The target is a helix-turn-helix protein from Lachnospiraceae.

Target sequence: MQIEKYIADKITFLCEKRDISKYRLSQLSGISQSSLGRIMAQENLPSLITLEKICAALGVTLSQLFSGR

Starting minibinder: SPEELEKRKKEVQKIIYQKMVKFHEETKGMSLKERVREHKKLIRSILKEFKDESKEIRAFIRDMLRRQYKVFLKDVAEAAAAEAAND

A model of the two together, with the target as the first chain:
Amino acid sequence: MQIEKYIADKITFLCEKRDISKYRLSQLSGISQSSLGRIMAQENLPSLITLEKICAALGVTLSQLFSGR
Amino acid sequence: SPEELEKRKKEVQKIIYQKMVKFHEETKGMSLKERVREHKKLIRSILKEFKDESKEIRAFIRDMLRRQYKVFLKDVAEAAAAEAAND
Repeated sequence: MQIEKYIADKITFLCEKRDISKYRLSQLSGISQSSLGRIMAQENLPSLITLEKICAALGVTLSQLFSGR
Repeated sequence: SPEELEKRKKEVQKIIYQKMVKFHEETKGMSLKERVREHKKLIRSILKEFKDESKEIRAFIRDMLRRQYKVFLKDVAEAAAAEAAND
């Protein structure tokens, strides 16, 4: 399984469902837009700490991120 | 070397994330109690798989597993509370 794709797809899905832009996610999570861009383009595998911040901004837990929809 | 260490950390991180995704898929139909038991088995299995890694890599793995397990237990507690309240 391509875990970079899995993570990028989950983040994209949650942003679309919540109508949250990359800019807004950057503000809520404290992760730079460039770093989020690389993660969502599957160019970088985020650290666990980075994932936790993204999840908090999207209103999900890390366990929910790793779960199927 | 520091570069080799960082490369290995990223490799291990990828493997552990894959195992977590697989764990959640495989335990989806289990009770909360059984999912906790299976999570403990996953932790032991990962620690055993990487037992021969460097001190630095083993510490990195233990930190990841500790943090992930803490979040998992919080999720389980919230789910248990919701089930108790649900008609």

Every structure and outcome described here is a computed prediction, unverified by measurement.

## Round 1: D75N

With D75N, the predicted interface is far worse than that of the incumbent, the best design so far, which for now is the starting binder. On binder helix 3, D75 hydrogen-bonds to target T61 and S63, whereas N75 only rests against T61. The two side chains are similar in size, which suggests that the charged carboxylate is the better partner for these hydroxyls.

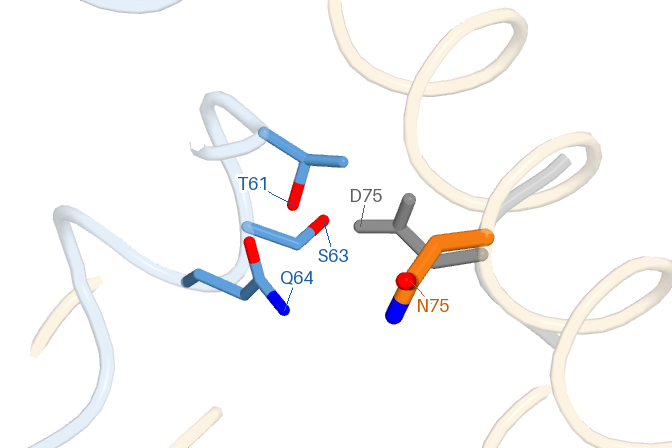
D75N beside target T61, S63 and Q64, with the old side chain gray, the new one orange and target residues blue. These views use one predicted model apiece and draw its polar contacts as dashes; the text goes by what most predictions agree on, which may be fewer bonds.

## Round 2: R66K

The predicted verdict on R66K is neutral, so the incumbent stays. Neither side chain at this helix 3 position keeps contact with the target, and the positive charge is conserved.

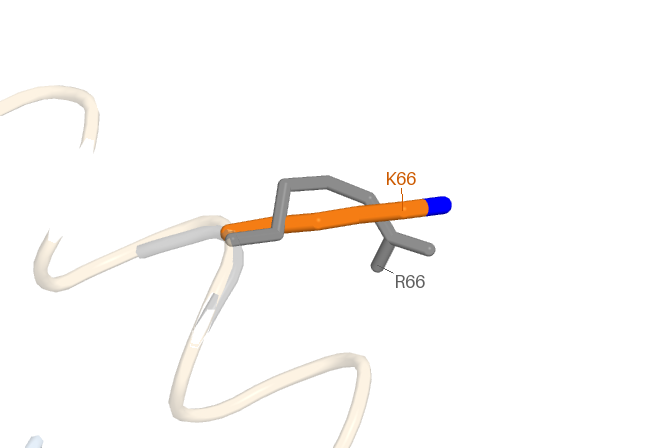
R66K, with no target residue near enough to draw.

## Round 3: Q68N

Following Q68N, predicted binding is essentially unaltered, and the edit is dropped. On binder helix 3, Q68 grazes target L62, S63 and F66, while the shorter N68 grazes L48, L62 and F66. Neither amide seems to make much of this largely hydrophobic patch.

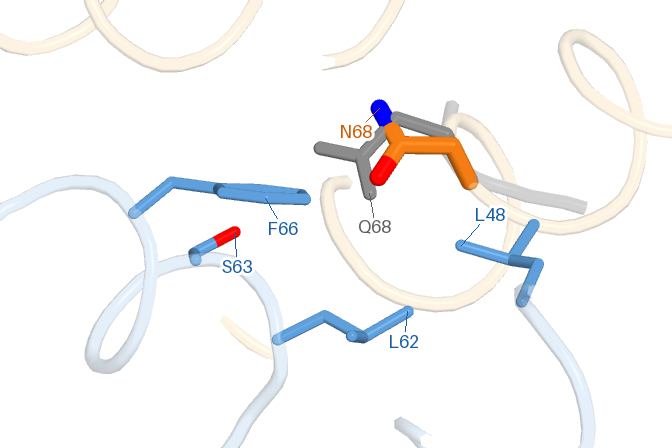
Q68N with target L48, L62, S63 and F66.

## Round 4: V21D

The V21D form is predicted to perform worse than the incumbent and is discarded. On binder helix 1, V21 nestles against target M1, Y6 and F66. D21 holds no lasting contact, and the binder sits differently, probably because burying a charge among those side chains is costly.

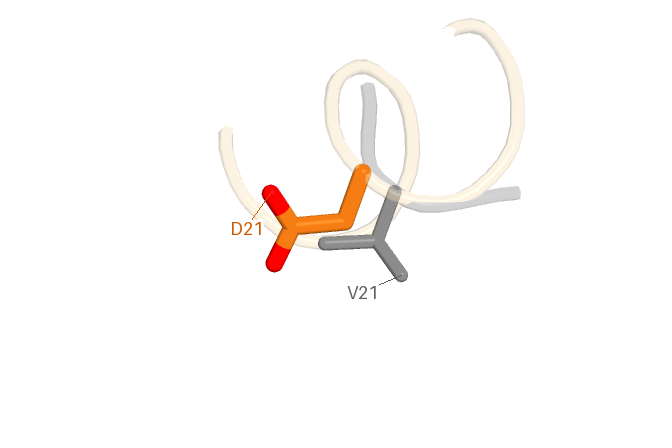
V21D, with the old binder laid onto the new pose and no target residue close enough to show.

## Round 5: M20W/M64F/F72N

The modelled interface for M20W/M64F/F72N is far worse, so the incumbent stands. Binder M20, on helix 1, lies against target F66, while M64 and F72, on helix 3, skim target L48 and S63 respectively. The variant cannot be placed reliably. Two larger side chains may crowd the interface, but no single edit can be blamed.

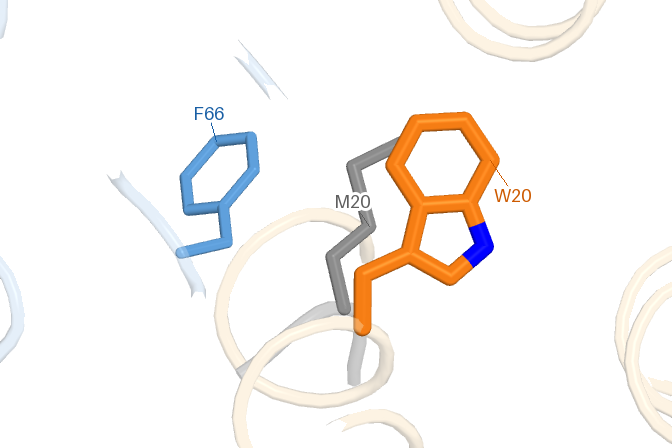
M20W near target F66, with the variant laid onto the earlier pose.

## Round 6: D75T

For D75T, the computed verdict is neutral, and aspartate stays. The hydrogen bonds to target T61 and S63 disappear, and T75 meets target I49 in a different pose. That arrangement may compensate for the loss, so this is no evidence that threonine can do aspartate's job.

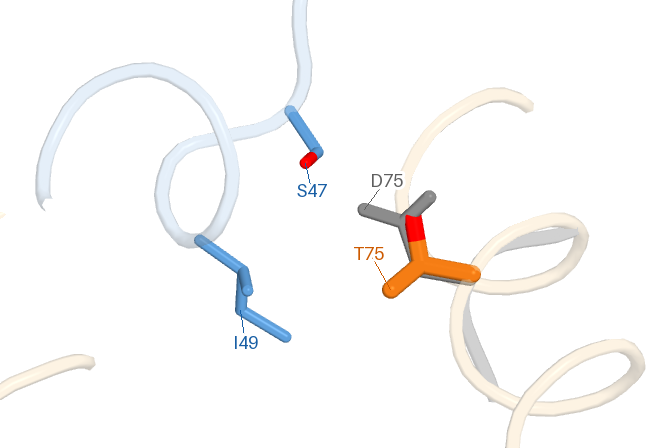
D75T with target S47 and I49, the old binder laid onto the new pose.

## Round 7: Q13Y

Following Q13Y, predicted binding is greatly reduced, and the edit is rejected. On binder helix 1, Q13 leans on target L45 and hydrogen-bonds to the backbone of P46. With tyrosine, no dependable pose emerges. Its rigid ring may be too bulky to fit beside this target loop.

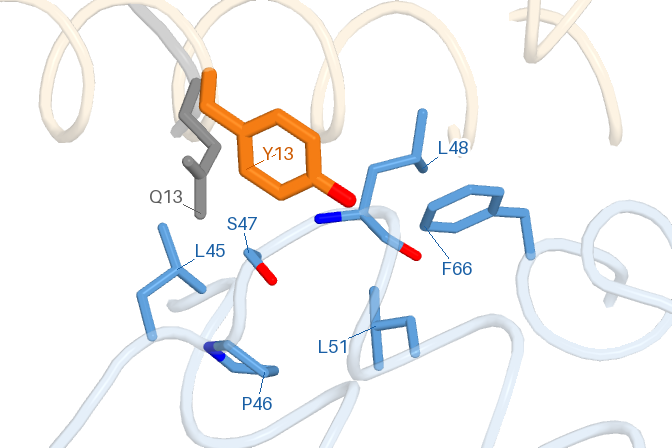
Q13Y laid onto the earlier pose, with target residues including L45, P46 and S47.

## Round 8: K10T

The K10T form is expected to perform on a par with the incumbent and is not kept. On binder helix 1, K10 brushes target L45, whereas T10 brushes M1. Binder Q13 and Q18 lose their hydrogen bonds to the target backbone, and binder K14 leaves target L45. The contacts do not explain why these losses cost so little.

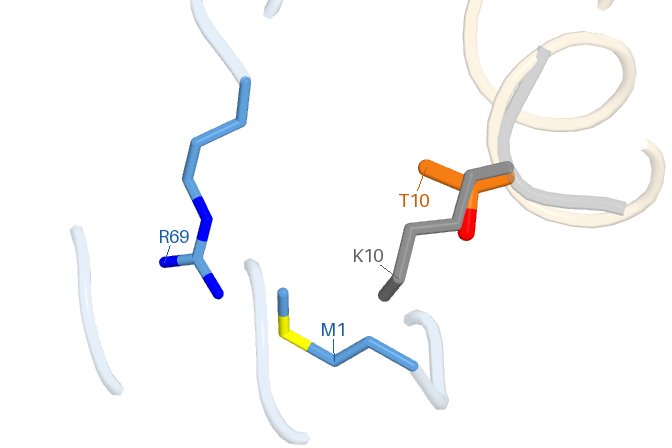
K10T with target M1 and R69, the old binder laid onto the new pose.

## Round 9: Y17W/H24L/F72Q

With Y17W/H24L/F72Q, the predicted interface is far worse, and the incumbent remains. On binder helix 1, Y17 fits among target I3, I7, L45, L48, L51 and F66 and hydrogen-bonds to the backbone of P46 and L48. Further along, binder H24 meets target S63, F66 and S67, while binder F72 is peripheral.

The variant has no trustworthy placement. Losing the tyrosine hydroxyl is a plausible cause, though the three edits cannot be separated.

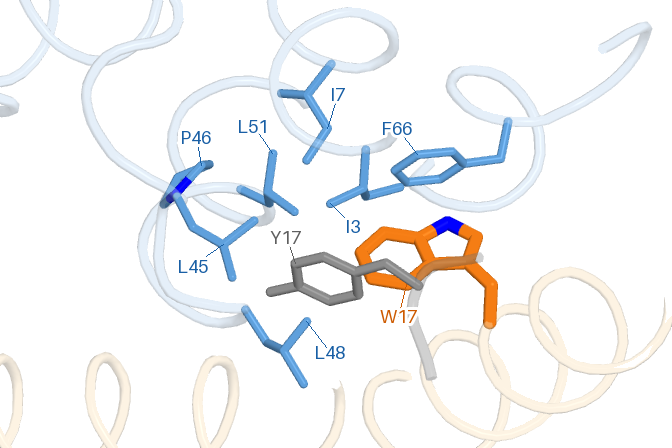
Y17W among target I3, I7, L45, P46, L48, L51 and F66.

## Round 10: Q68W

The predicted verdict on Q68W is a gain, making this design the incumbent. Glutamine's light contacts with target L62, S63 and F66 give way to a light contact with L48. Elsewhere, binder K14 gains packing against target E4, and binder D75 loses its hydrogen bond to target T61. A less polar side chain may suit the patch, but these contacts hardly explain the gain.

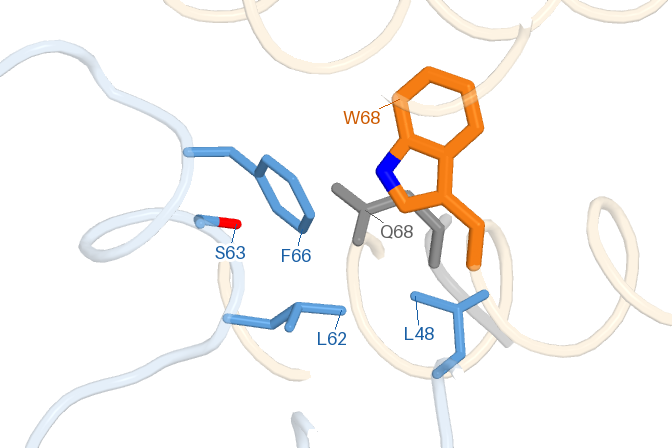
Q68W with target L48, L62, S63 and F66.

## Round 11: I57V/W68L/E78A

Following I57V/W68L/E78A, predicted binding is enhanced, and all three helix 3 edits carry forward. Binder L68 settles against target L48, which tryptophan only grazed. Position 57 stays off the interface, and A78 gives up glutamate's faint contact with target T61.

Binder D75 regains its hydrogen bond to target T61, while binder K14 and R67 lose packing against target E4 and I49 respectively. A snugger fit for leucine is an attractive explanation, but no variant isolates it.

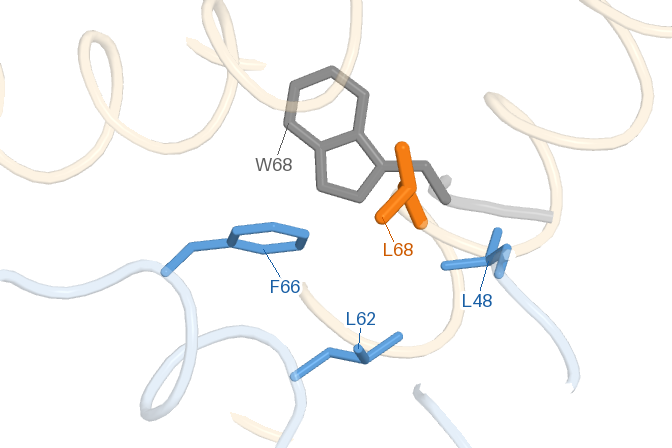
W68L with target L48, L62 and F66.

## Round 12: Y17E

The Y17E form is predicted to perform far worse than the incumbent and is discarded. Binder Y17 fills the target's hydrophobic cluster and here hydrogen-bonds to the backbone of target P46, S47 and L48. E17 keeps none of this, and the pose changes. Glutamate presumably fails twice over: it offers no ring to bury and cannot donate a hydrogen bond to a backbone carbonyl.

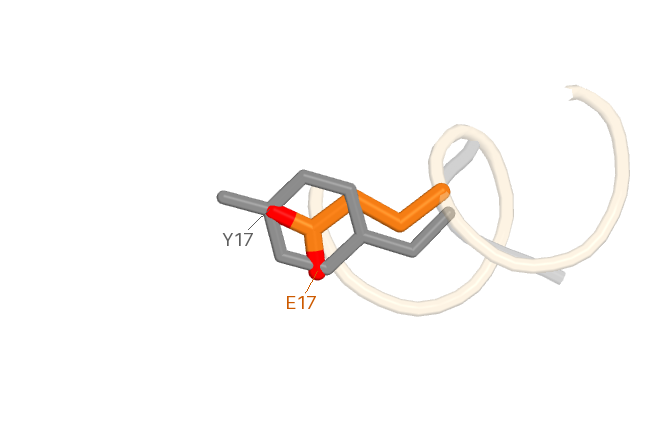
Y17E, with the old binder laid onto the new pose and no target residue within drawing range.

## Round 13: K10Q/Y17W/M20E

The computed interface for K10Q/Y17W/M20E is far worse, leaving the incumbent in place. Binder Q10 loses lysine's glancing contacts with target N44 and L45. W17 keeps most of tyrosine's hydrophobic partners but loses target I7 and all the backbone hydrogen bonds. E20 still meets target F66, now setting a charge against the ring.

Binder K28 gains a hydrogen bond to the backbone of target S67, and binder V71 reaches target E52. Binder M64 loses its packing with target L48, and binder D75 its bond to target T61. Both designs containing Y17W fare badly, which hints that a ring alone is insufficient, although each carries other edits.

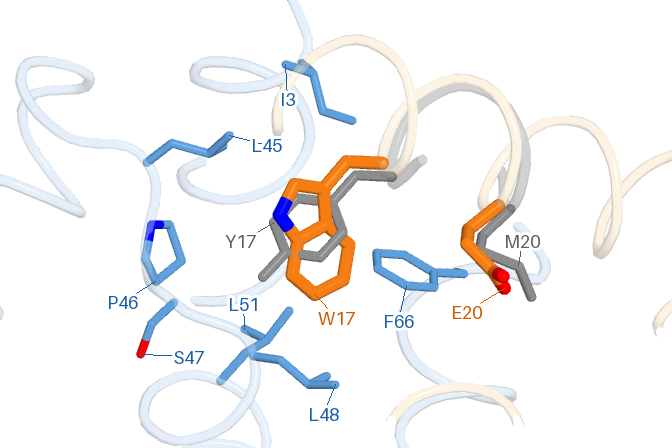
Y17W and M20E with target residues including I3, P46, L48 and F66.

## Round 14: V71S

For V71S, the modelled verdict is a gain, and it joins the incumbent. On binder helix 3, V71 simply rests against target L62. S71 preserves that contact and adds hydrogen bonds to the backbone of L62 and S63, so its small hydroxyl probably satisfies polar groups that valine cannot.

Binder Q13, R67 and L68 also gain packing against target S47, E52 and F66 respectively, while binder D75 loses its packing against target S63.

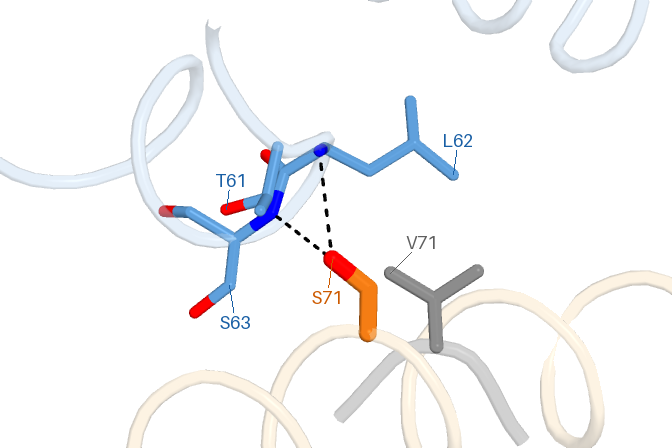
V71S with target T61, L62 and S63.

## Round 15: K14I

Following K14I, predicted binding is about the same, so lysine stays. Both side chains at this helix 1 position lie against target I3 and L45, but isoleucine gives up the salt bridge to target E4. Lysine's nonpolar stem may matter more here than its charge.

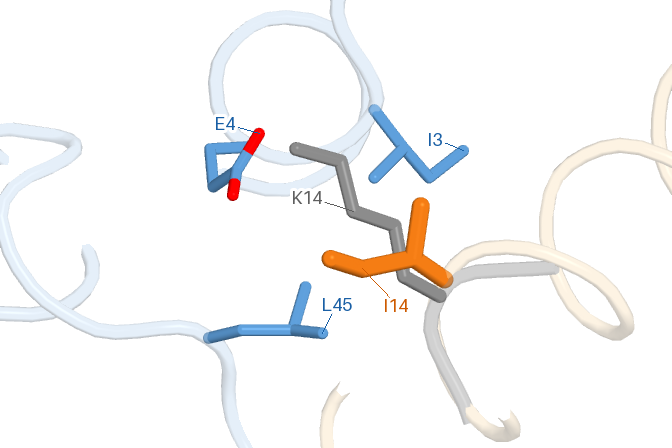
K14I with target I3, E4 and L45.

## Round 16: K14L/M20F/D75N

The K14L/M20F/D75N form is expected to perform worse than the incumbent and is dropped. Binder L14 keeps target I3 and L45 but loses the E4 salt bridge. F20 only skims target F66, where methionine sat closely. N75 hydrogen-bonds to target T61 but rests against S63 without bonding to it. That missing bond echoes round 1, although any of the edits could contribute.

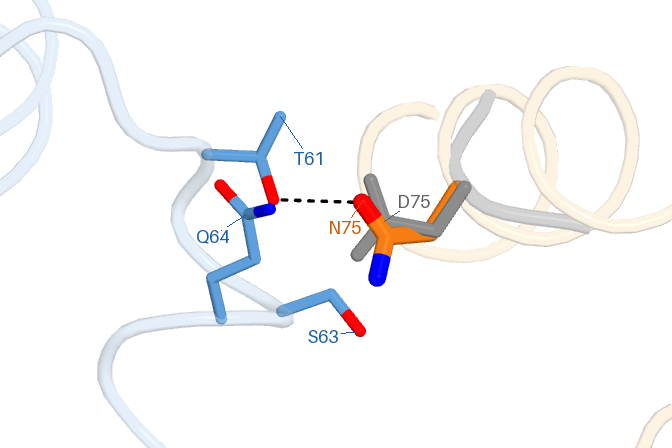
D75N with target T61, S63 and Q64.

## The resulting design

The best design comes from round 14. It carries I57V/Q68L/V71S/E78A and is predicted to be far better than the start, with a confidently modelled interface.

Final sequence: SPEELEKRKKEVQKIIYQKMVKFHEETKGMSLKERVREHKKLIRSILKEFKDESKEVRAFIRDMLRRLYKSFLKDVAAAAAAEAAND

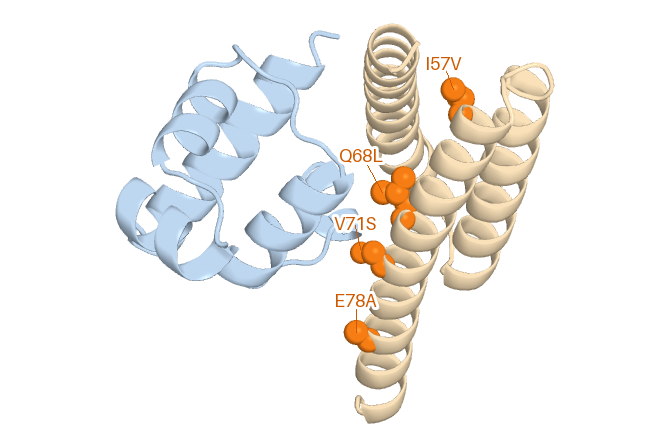
The final complex, with the target pale blue, the binder pale orange and side chains that differ from the start as orange spheres.

## What this target wants

On binder helix 1, the predictions favor tyrosine at 17, its ring buried among hydrophobic residues and its hydroxyl reaching the target backbone around P46 and L48. Nonpolar M20 and V21 extend that surface over target F66. Glutamine is preferred to tyrosine at 13, while position 14 accepts lysine or isoleucine against target I3 and L45.

On binder helix 3, they favor a hydrophobic residue at 68, with leucine reaching target L48 and F66. Serine at 71 bonds to the backbone of target L62 and S63, and aspartate at 75 pairs with target T61 and S63. Binder R67 forms a salt bridge with target E52, though no edit tests it.

The predictions argue against acidic residues at 17 or 21, a bulky ring at 13 and asparagine at 75. Tryptophan at 17 and replacements for M20 also look unfavorable, but that evidence comes only from combined edits.